# Side-chain changes in a minibinder against a Pre-C2HC domain protein

The target is the Pre-C2HC domain-containing protein of Araneus ventricosus.

Target sequence: MPGKRHPSIILYDLPNTITDQEVQEALRTYTEDGENLRTRFKLKGRKPDTSHWVMEAPRQHFLQLKRFRKIAVNWNMFQIKEFFHVKRCQFCQAFSHTRQNCKYTVPNCGICADRHSTSYCRSNFQLCINCEESNRNSGTNHNIRHRATDLSCPCYKKEIKAYKKTRDYL

Starting binder sequence: MTKEEFFKRLAKKLKDIFDDKEGEKAAERFKEEGEKNEINDDFVYNVAYQIAQGDEEFGDFLEEKLEEVYYDYLESQNQ

A model of the two together, with the target as the first chain:
Amino acid sequence: MPGKRHPSIILYDLPNTITDQEVQEALRTYTEDGENLRTRFKLKGRKPDTSHWVMEAPRQHFLQLKRFRKIAVNWNMFQIKEFFHVKRCQFCQAFSHTRQNCKYTVPNCGICADRHSTSYCRSNFQLCINCEESNRNSGTNHNIRHRATDLSCPCYKKEIKAYKKTRDYL
Amino acid sequence: MTKEEFFKRLAKKLKDIFDDKEGEKAAERFKEEGEKNEINDDFVYNVAYQIAQGDEEFGDFLEEKLEEVYYDYLESQNQ
Repeated sequence: MPGKRHPSIILYDLPNTITDQEVQEALRTYTEDGENLRTRFKLKGRKPDTSHWVMEAPRQHFLQLKRFRKIAVNWNMFQIKEFFHVKRCQFCQAFSHTRQNCKYTVPNCGICADRHSTSYCRSNFQLCINCEESNRNSGTNHNIRHRATDLSCPCYKKEIKAYKKTRDYL
Repeated sequence: MTKEEFFKRLAKKLKDIFDDKEGEKAAERFKEEGEKNEINDDFVYNVAYQIAQGDEEFGDFLEEKLEEVYYDYLESQNQ
């Protein structure tokens, strides 16, 4: 689709000694045309002396790679997934804006939905402000007993679907 | 919290996000920008965007990870 951005993949926990050439060679065994994938950025891995690699995967390469849960690099298997990040205002938890554009002067907690910073939360219960507002304002019937940060949050999943519509998968 | 303590805490977070070498580079960038500019509501966003080199998604990711330290600093300045 013209005008859409390419999706990205993430390779987990690659040893820091692995070079770009080694990663590109490994990816070529899973793709057809031999073109290098652009590395967007690296993150600290979950294991010592490792990094996660976030790489742009143009439509054809993404299709070829998404079939796999792991890929081989230098005789070792590493997890591969699609990478995306859905923005969420850290002040009020909304998905509609970043904190820079937040109109509120008092935060909404990402754990309990009360009016305090998430980092100061001492609540024993969880309440998702986004699902509560969706139920109230949009007539949905979501279970609200989870953190706004939960990956299973229905409002988060809706934002993932919206995000994916902006990417050129096929 | 002093300005210097703020940058120490940012550096710790950046070393958790990047490996130590890249985390130190990022921390130096924040310190350099903090010497040039007021540490206001936009500071972390602006520097995270510079580090991300225009990758909006990565910039948003970085800002999200650094917000706790930044919030703690801003609250300490309201004394």

All structures and outcomes here are model predictions, and none has been checked by experiment.

## Helix 4 and the loops

Round 1 makes Phe58→Tyr/Glu64→Trp/Glu67→Pro in binder helix 4. In the starting design, which is the first parent, Phe58 rests on target Phe41, Glu64 forms a salt bridge with target Arg88 and a hydrogen bond with Gln90, and Glu67 lies against target Gln90 and Arg99.

The variant ranks far lower, and it cannot be placed reliably on the target. Proline inside a helix is a likely cause, though the lost salt bridge or the added bulk could also matter.

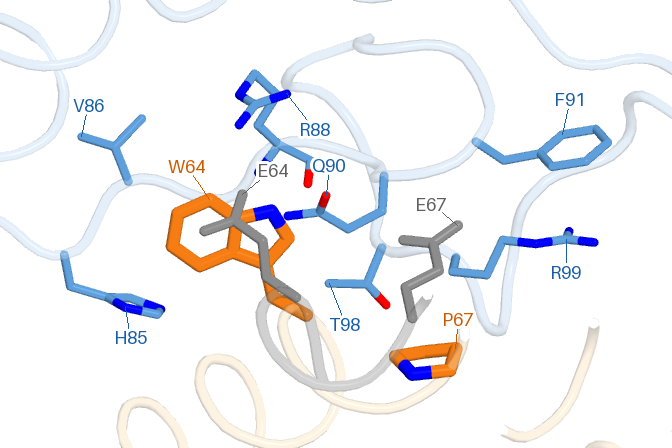
Glu64→Trp/Glu67→Pro near target Arg88, Gln90 and Arg99, with old side chains gray, new ones orange and target residues blue. Only one of the repeated predictions is pictured each time, with dashes for its possible hydrogen bonds; the description keeps to bonds found in a majority of the models.

Round 2 tries Asp16→Asn/Phe18→Glu/Glu64→Pro/Glu67→Val. Binder Asp16 and Phe18 only graze target Lys44, with Phe18 also brushing Lys42, while the two glutamates meet target Arg88, Gln90 and Arg99.

This set is expected to hurt badly. No dependable binding arrangement emerges, plausibly because proline both disturbs helix 4 and removes the acid paired with target Arg88.

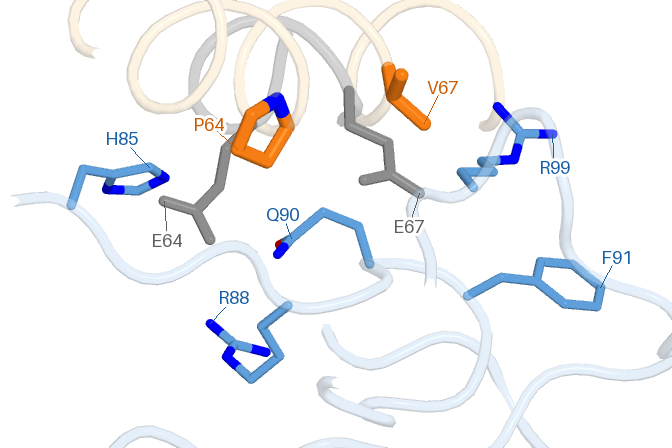
Glu64→Pro/Glu67→Val laid onto the parent's pose, beside target Arg88, Gln90 and Arg99.

In round 3 the changes are Phe58→Trp/Glu68→Trp/Leu74→Asp. The parent's Phe58 touches target Phe41 and its Glu68 touches target Ser119, whereas Leu74 has no lasting partner on the target.

The result ranks far below the parent, with its position on the target uncertain. Tryptophan may be too large at either site, but the three changes cannot be separated.

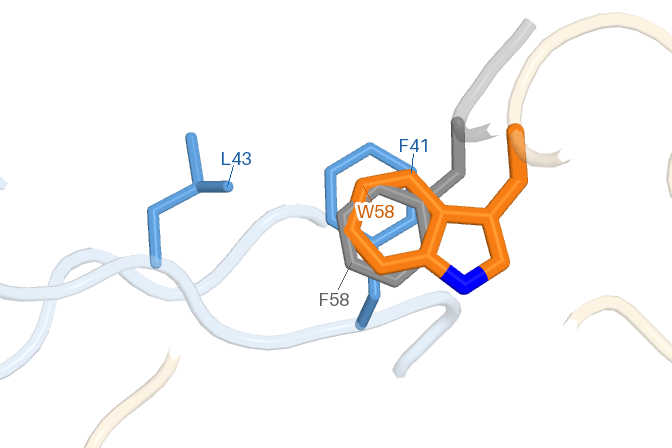
Phe58→Trp beside target Phe41 and Leu43.

Round 4 combines Glu57→Tyr/Phe61→Tyr/Glu68→Ser. Binder Glu57 pairs with target Arg40 and Arg167, hydrogen-bonds to Tyr163 and the His85 backbone, and lies against Phe83 and Phe84. Binder Phe61 covers target Leu43 and His85, and Glu68 meets target Ser119.

The combination ranks lower. Its contacts cannot be read with confidence, but a neutral tyrosine is presumably a poor substitute for a carboxylate between two arginines.

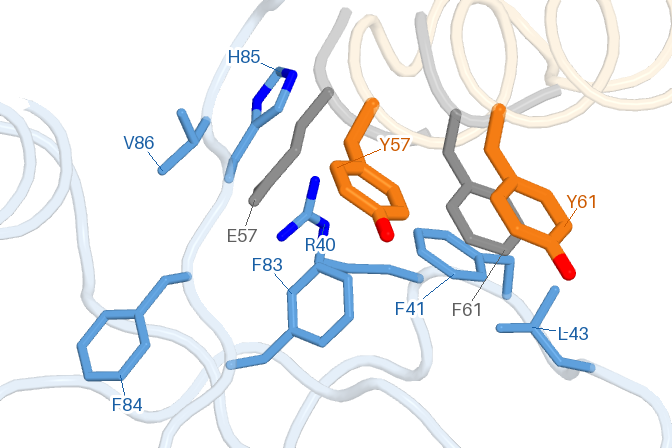
Glu57→Tyr/Phe61→Tyr among target Arg40, Leu43, Phe83, Phe84 and His85.

Round 5 brings Ile17→Leu/Asp55→Arg/Glu56→Leu/Tyr70→Trp. Binder Ile17 shares a backbone hydrogen bond with target Lys44, and Asp55, in the loop before helix 4, forms a salt bridge with target Arg40. Glu56 just reaches target Arg5, and Tyr70 makes no consistent contact.

Together these are expected to hurt a great deal, and no clear docking is found. One likely reason is that Arg55 sets a positive charge against target Arg40.

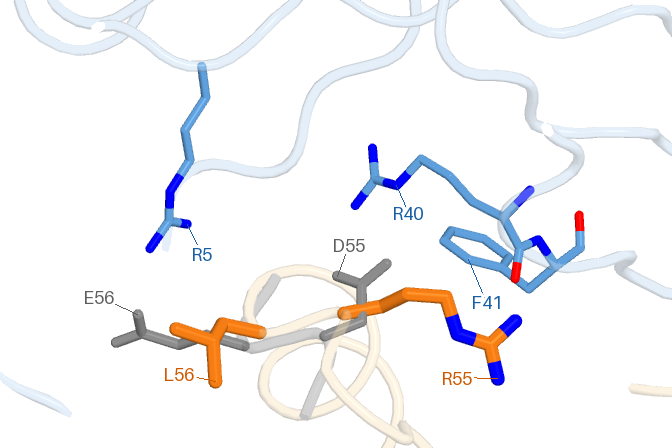
Asp55→Arg/Glu56→Leu laid onto the parent's pose, near target Arg5, Arg40 and Phe41.

Round 6 makes the single change Gln53→Gly, at a binder loop position with no regular target contact.

The ranking is essentially unchanged, so the starting design remains the parent. Glycine finds no partner either, which suggests that this side chain matters little to the interface.

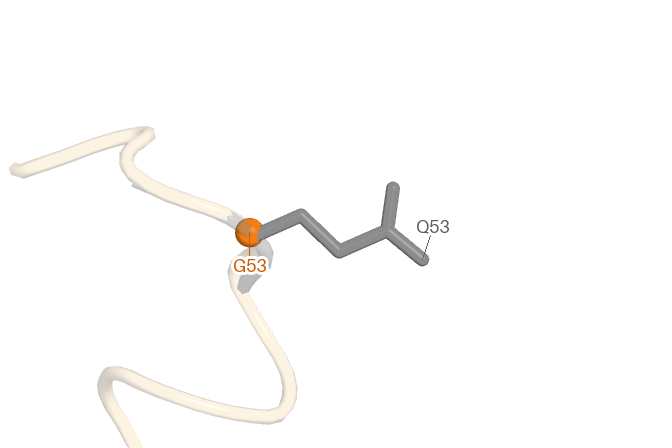
Gln53→Gly, with no target residue near enough to draw.

## The target's Lys42–Lys44 strand and Gln90–Gln100 loop

Round 7 tests Asp19→Pro/Lys65→His/Glu67→Leu. Binder Asp19, in the loop after helix 1, brushes target Lys44. Lys65 has no steady partner, and Glu67 lies on target Gln90 and Arg99.

The variant ranks higher and becomes the parent, carrying all three changes forward. Pro19 nestles against target Lys42, Leu43, Lys44 and Ser51, Leu67 rests on target Arg99 and Gln100, and His65 makes no lasting contact. Binder Asp55 gains contact with target Phe41, while Glu57 loses its hydrogen bonds to target His85 and Tyr163 and its contact with Phe84. Proline may stiffen the loop in a shape that fits the strand, and leucine may suit the nonpolar stems of Arg99 and Gln100, but neither is tested alone.

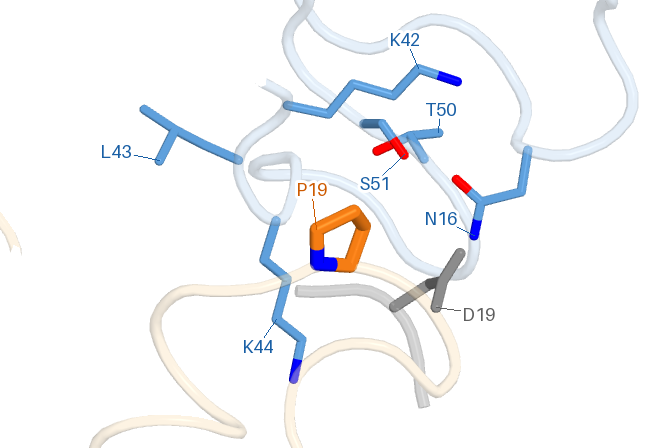
Asp19→Pro beside target Lys42, Leu43, Lys44 and Ser51.

Round 8 applies Lys15→Leu/Ile17→Thr/Glu64→Asp. In this parent, Lys15 grazes target Lys44 and Ile17 bonds to that residue's backbone. Glu64 hydrogen-bonds to the backbone of target Gln90 and touches Thr98.

It ranks much lower, without a trustworthy bound structure. Aspartate may be too short to keep the contacts of Glu64, and threonine may unsettle the end of helix 1.

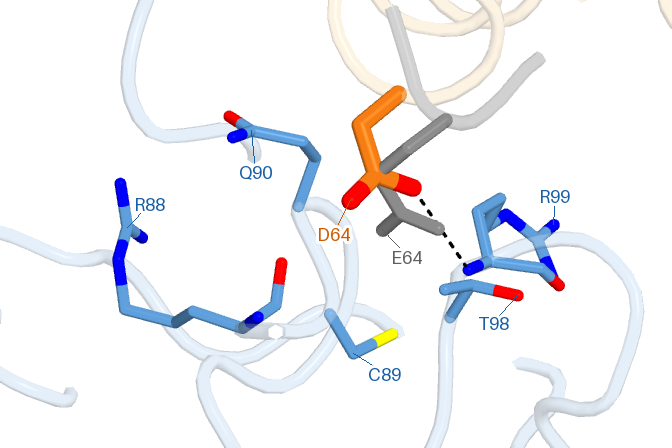
Glu64→Asp near target Arg88, Gln90 and Thr98.

Round 9 consists of Lys15→Glu/Pro19→Ala/Glu63→Asp/Glu68→Arg. Binder Pro19 sits on the target's Lys42–Lys44 strand, while Lys15, Glu63 and Glu68 make only glancing contact with target Lys44, Gln100 and Ser117, respectively.

The set is expected to hurt severely, and the binder's placement becomes uncertain. Losing the fit of proline against the strand is a plausible cause, though the other changes may contribute.

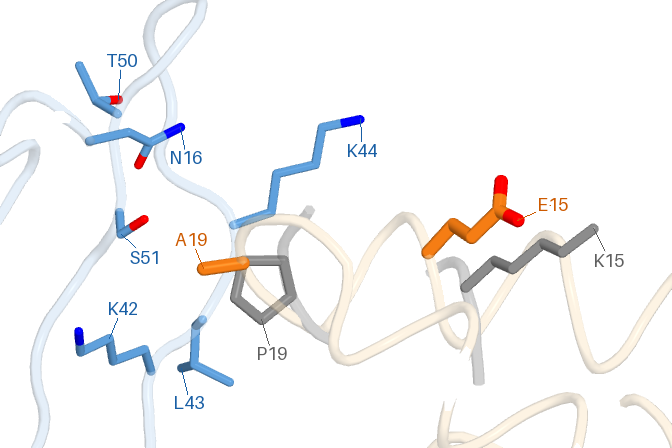
Lys15→Glu/Pro19→Ala near target Lys42, Leu43, Lys44 and Ser51.

## Helix 3 opposite target Gln100

Round 10 changes one residue in binder helix 3, Tyr45→Ile. The tyrosine touches target Gln100 in the starting design but has no stable contact in the current parent.

This variant ranks far higher, and Ile45 is kept. It settles against target Gln100, and binder Glu57 regains its contact and hydrogen bond with target Tyr163. A compact hydrophobic side chain may let the whole binder seat better than the long aromatic ring does, which would account for the distant gain.

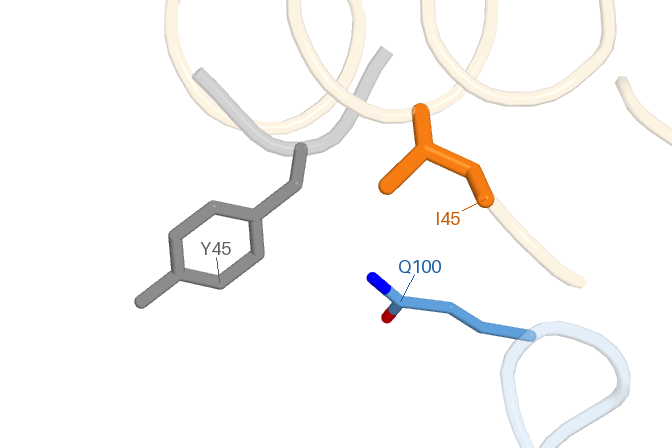
Tyr45→Ile beside target Gln100.

## Around target Phe41, Arg99 and Tyr120

Round 11 makes Lys13→Arg/Asp16→Ser/Phe58→Leu/Glu75→Ala. Binder Lys13 has no regular target contact, and Asp16 skims target Lys44. Phe58 lies on target Phe41 and Leu43, and Glu75 on target Tyr120.

The combination is expected to help, and all four changes pass into the parent. Leu58 keeps the contact with Phe41 and Ala75 the one with Tyr120, while Arg13 and Ser16 stay peripheral. Salt bridges appear from binder Asp20 to target Lys44 and from binder Asp41 to target Arg99, which Ile45 now also touches. The bridge from Glu57 to target Arg167 is lost, as is the packing of Pro19 on target Ser51 and of Tyr71 on target Arg99. Smaller side chains may allow a favorable shift, but no one change can take the credit.

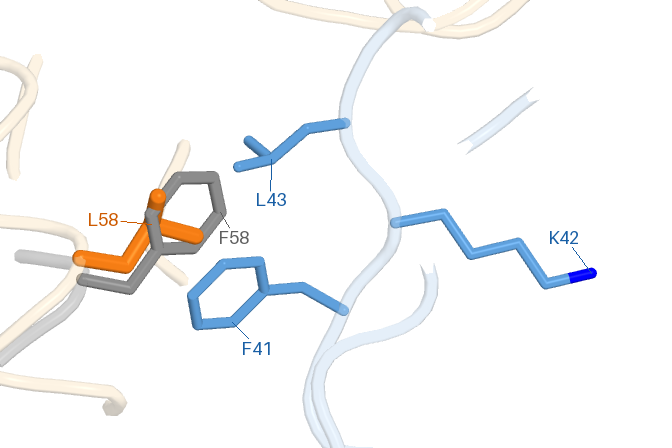
Phe58→Leu next to target Phe41, Lys42 and Leu43.

Round 12 tries Ala75→Val, where the binder's alanine rests on target Tyr120.

It ranks about level with the parent, so alanine stays. Valine reaches both Ser119 and Tyr120 on the target. Binder Glu56, Glu63 and Gln79 gain contacts with target Arg5, Arg99 and Tyr120, respectively, while binder Asn78 loses its hydrogen bond to Tyr120. The gains and the loss may roughly cancel.

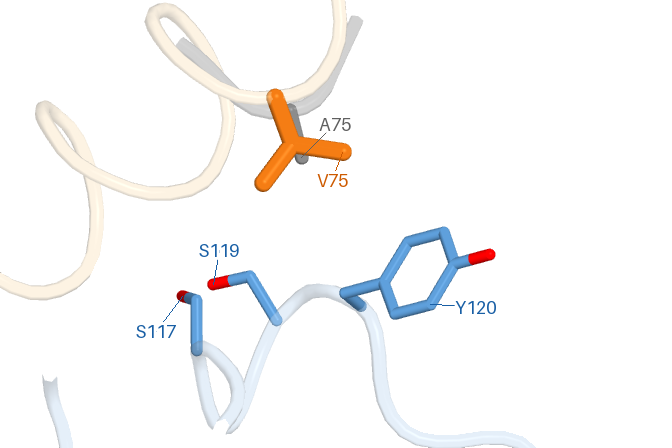
Ala75→Val near target Ser117, Ser119 and Tyr120.

Round 13 is Asp55→Asn. The binder's aspartate pairs with target Arg40 and leans on Phe41.

The change is expected to hurt greatly, and it leaves no convincing complex. Asparagine is nearly the same size as aspartate but neutral, so the missing negative charge is the likeliest explanation.

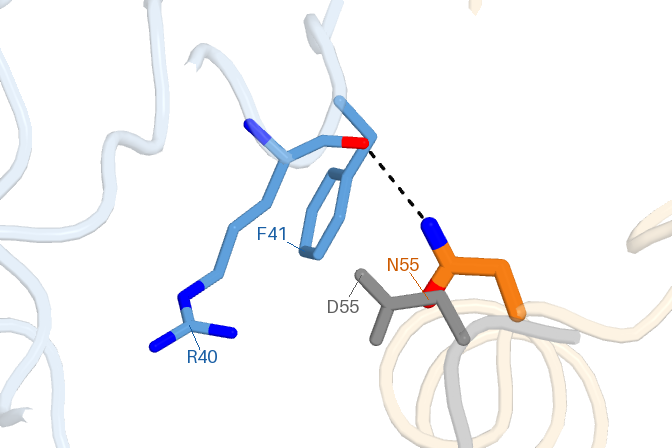
Asp55→Asn beside target Arg40 and Phe41.

Round 14 tests Leu67→Asp, replacing a binder leucine that lies across target Gln90 and Arg99.

The variant ranks far lower. Asp67 still touches Arg99 but no longer Gln90. Binder Asp41 and Ile45 both lose their hold on Arg99, and binder Asp60 leaves target Thr98. Although an acid near arginine looks attractive, this site seems to reward nonpolar packing, and a short carboxylate may draw Arg99 away from its other partners.

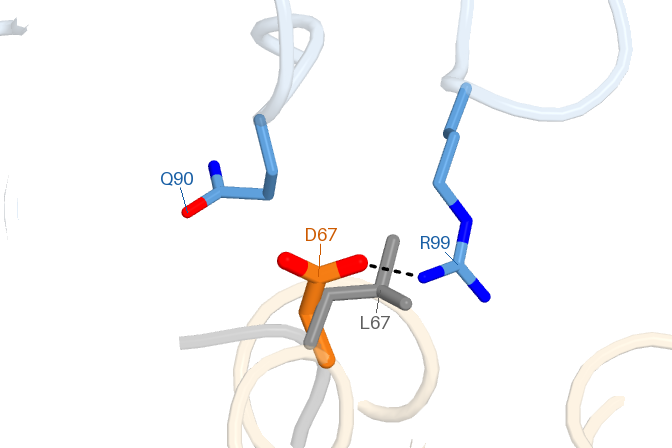
Leu67→Asp beside target Gln90 and Arg99.

Round 15 makes Asp55→Tyr, at the binder aspartate that meets target Arg40 and Phe41.

It ranks far below the parent, and no reliable pose results. Whatever an aromatic ring might gain against Phe41 apparently cannot replace the salt bridge to Arg40.

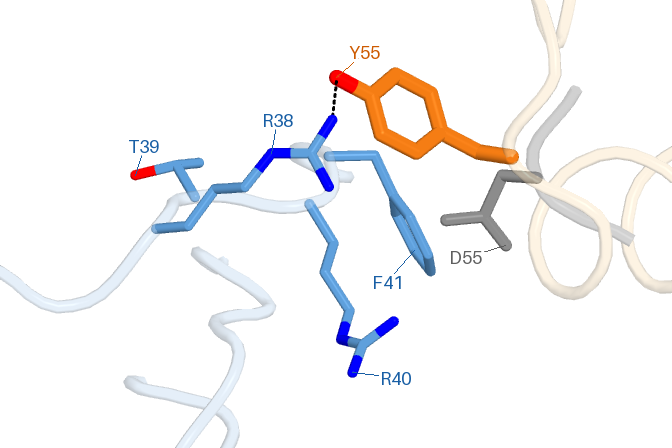
Asp55→Tyr near target Arg38, Thr39, Arg40 and Phe41.

## The whole interface

The best design is the one from round 11, which ranks far higher than the start. It carries Lys13→Arg/Asp16→Ser/Asp19→Pro/Tyr45→Ile/Phe58→Leu/Lys65→His/Glu67→Leu/Glu75→Ala, and its interface is predicted with confidence.

Final binder sequence: MTKEEFFKRLAKRLKSIFPDKEGEKAAERFKEEGEKNEINDDFVINVAYQIAQGDEELGDFLEEHLLEVYYDYLASQNQ

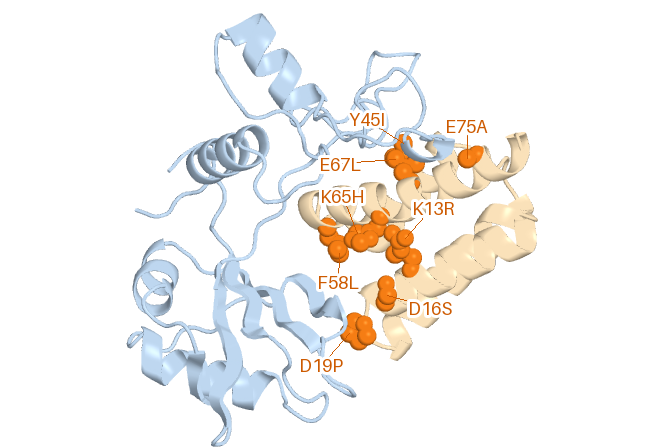
The final complex, with the target pale blue, the binder pale orange and side chains that differ from the start as orange spheres.

The predictions favor a binder that meets this target's basic residues with well-placed acids. The clearest case is Asp55 opposite target Arg40, where even asparagine is expected to hurt greatly. Binder Glu57 shares that arginine and hydrogen-bonds to target His85 and Tyr163, Asp20 and Asp41 pair with target Lys44 and Arg99, and Glu64 bonds to target His85 and the Arg88 backbone.

Between these charges, the predictions favor compact nonpolar side chains. Ile45 and Leu67, around target Arg99, have support from single changes. Pro19 on the Lys42–Lys44 strand, next to the backbone hydrogen bond of Ile17, and Leu58 on target Phe41 are supported only as parts of combinations. Alanine and valine serve about equally at binder position 75, against target Tyr120.

The changes most clearly to avoid are removing the charge at binder position 55, placing aspartate at 67 and restoring tyrosine at 45. Proline within helix 4, larger rings at 58 and replacements of Glu57, Glu64 or Glu68 also appear only in lower-ranked designs, though always alongside other changes.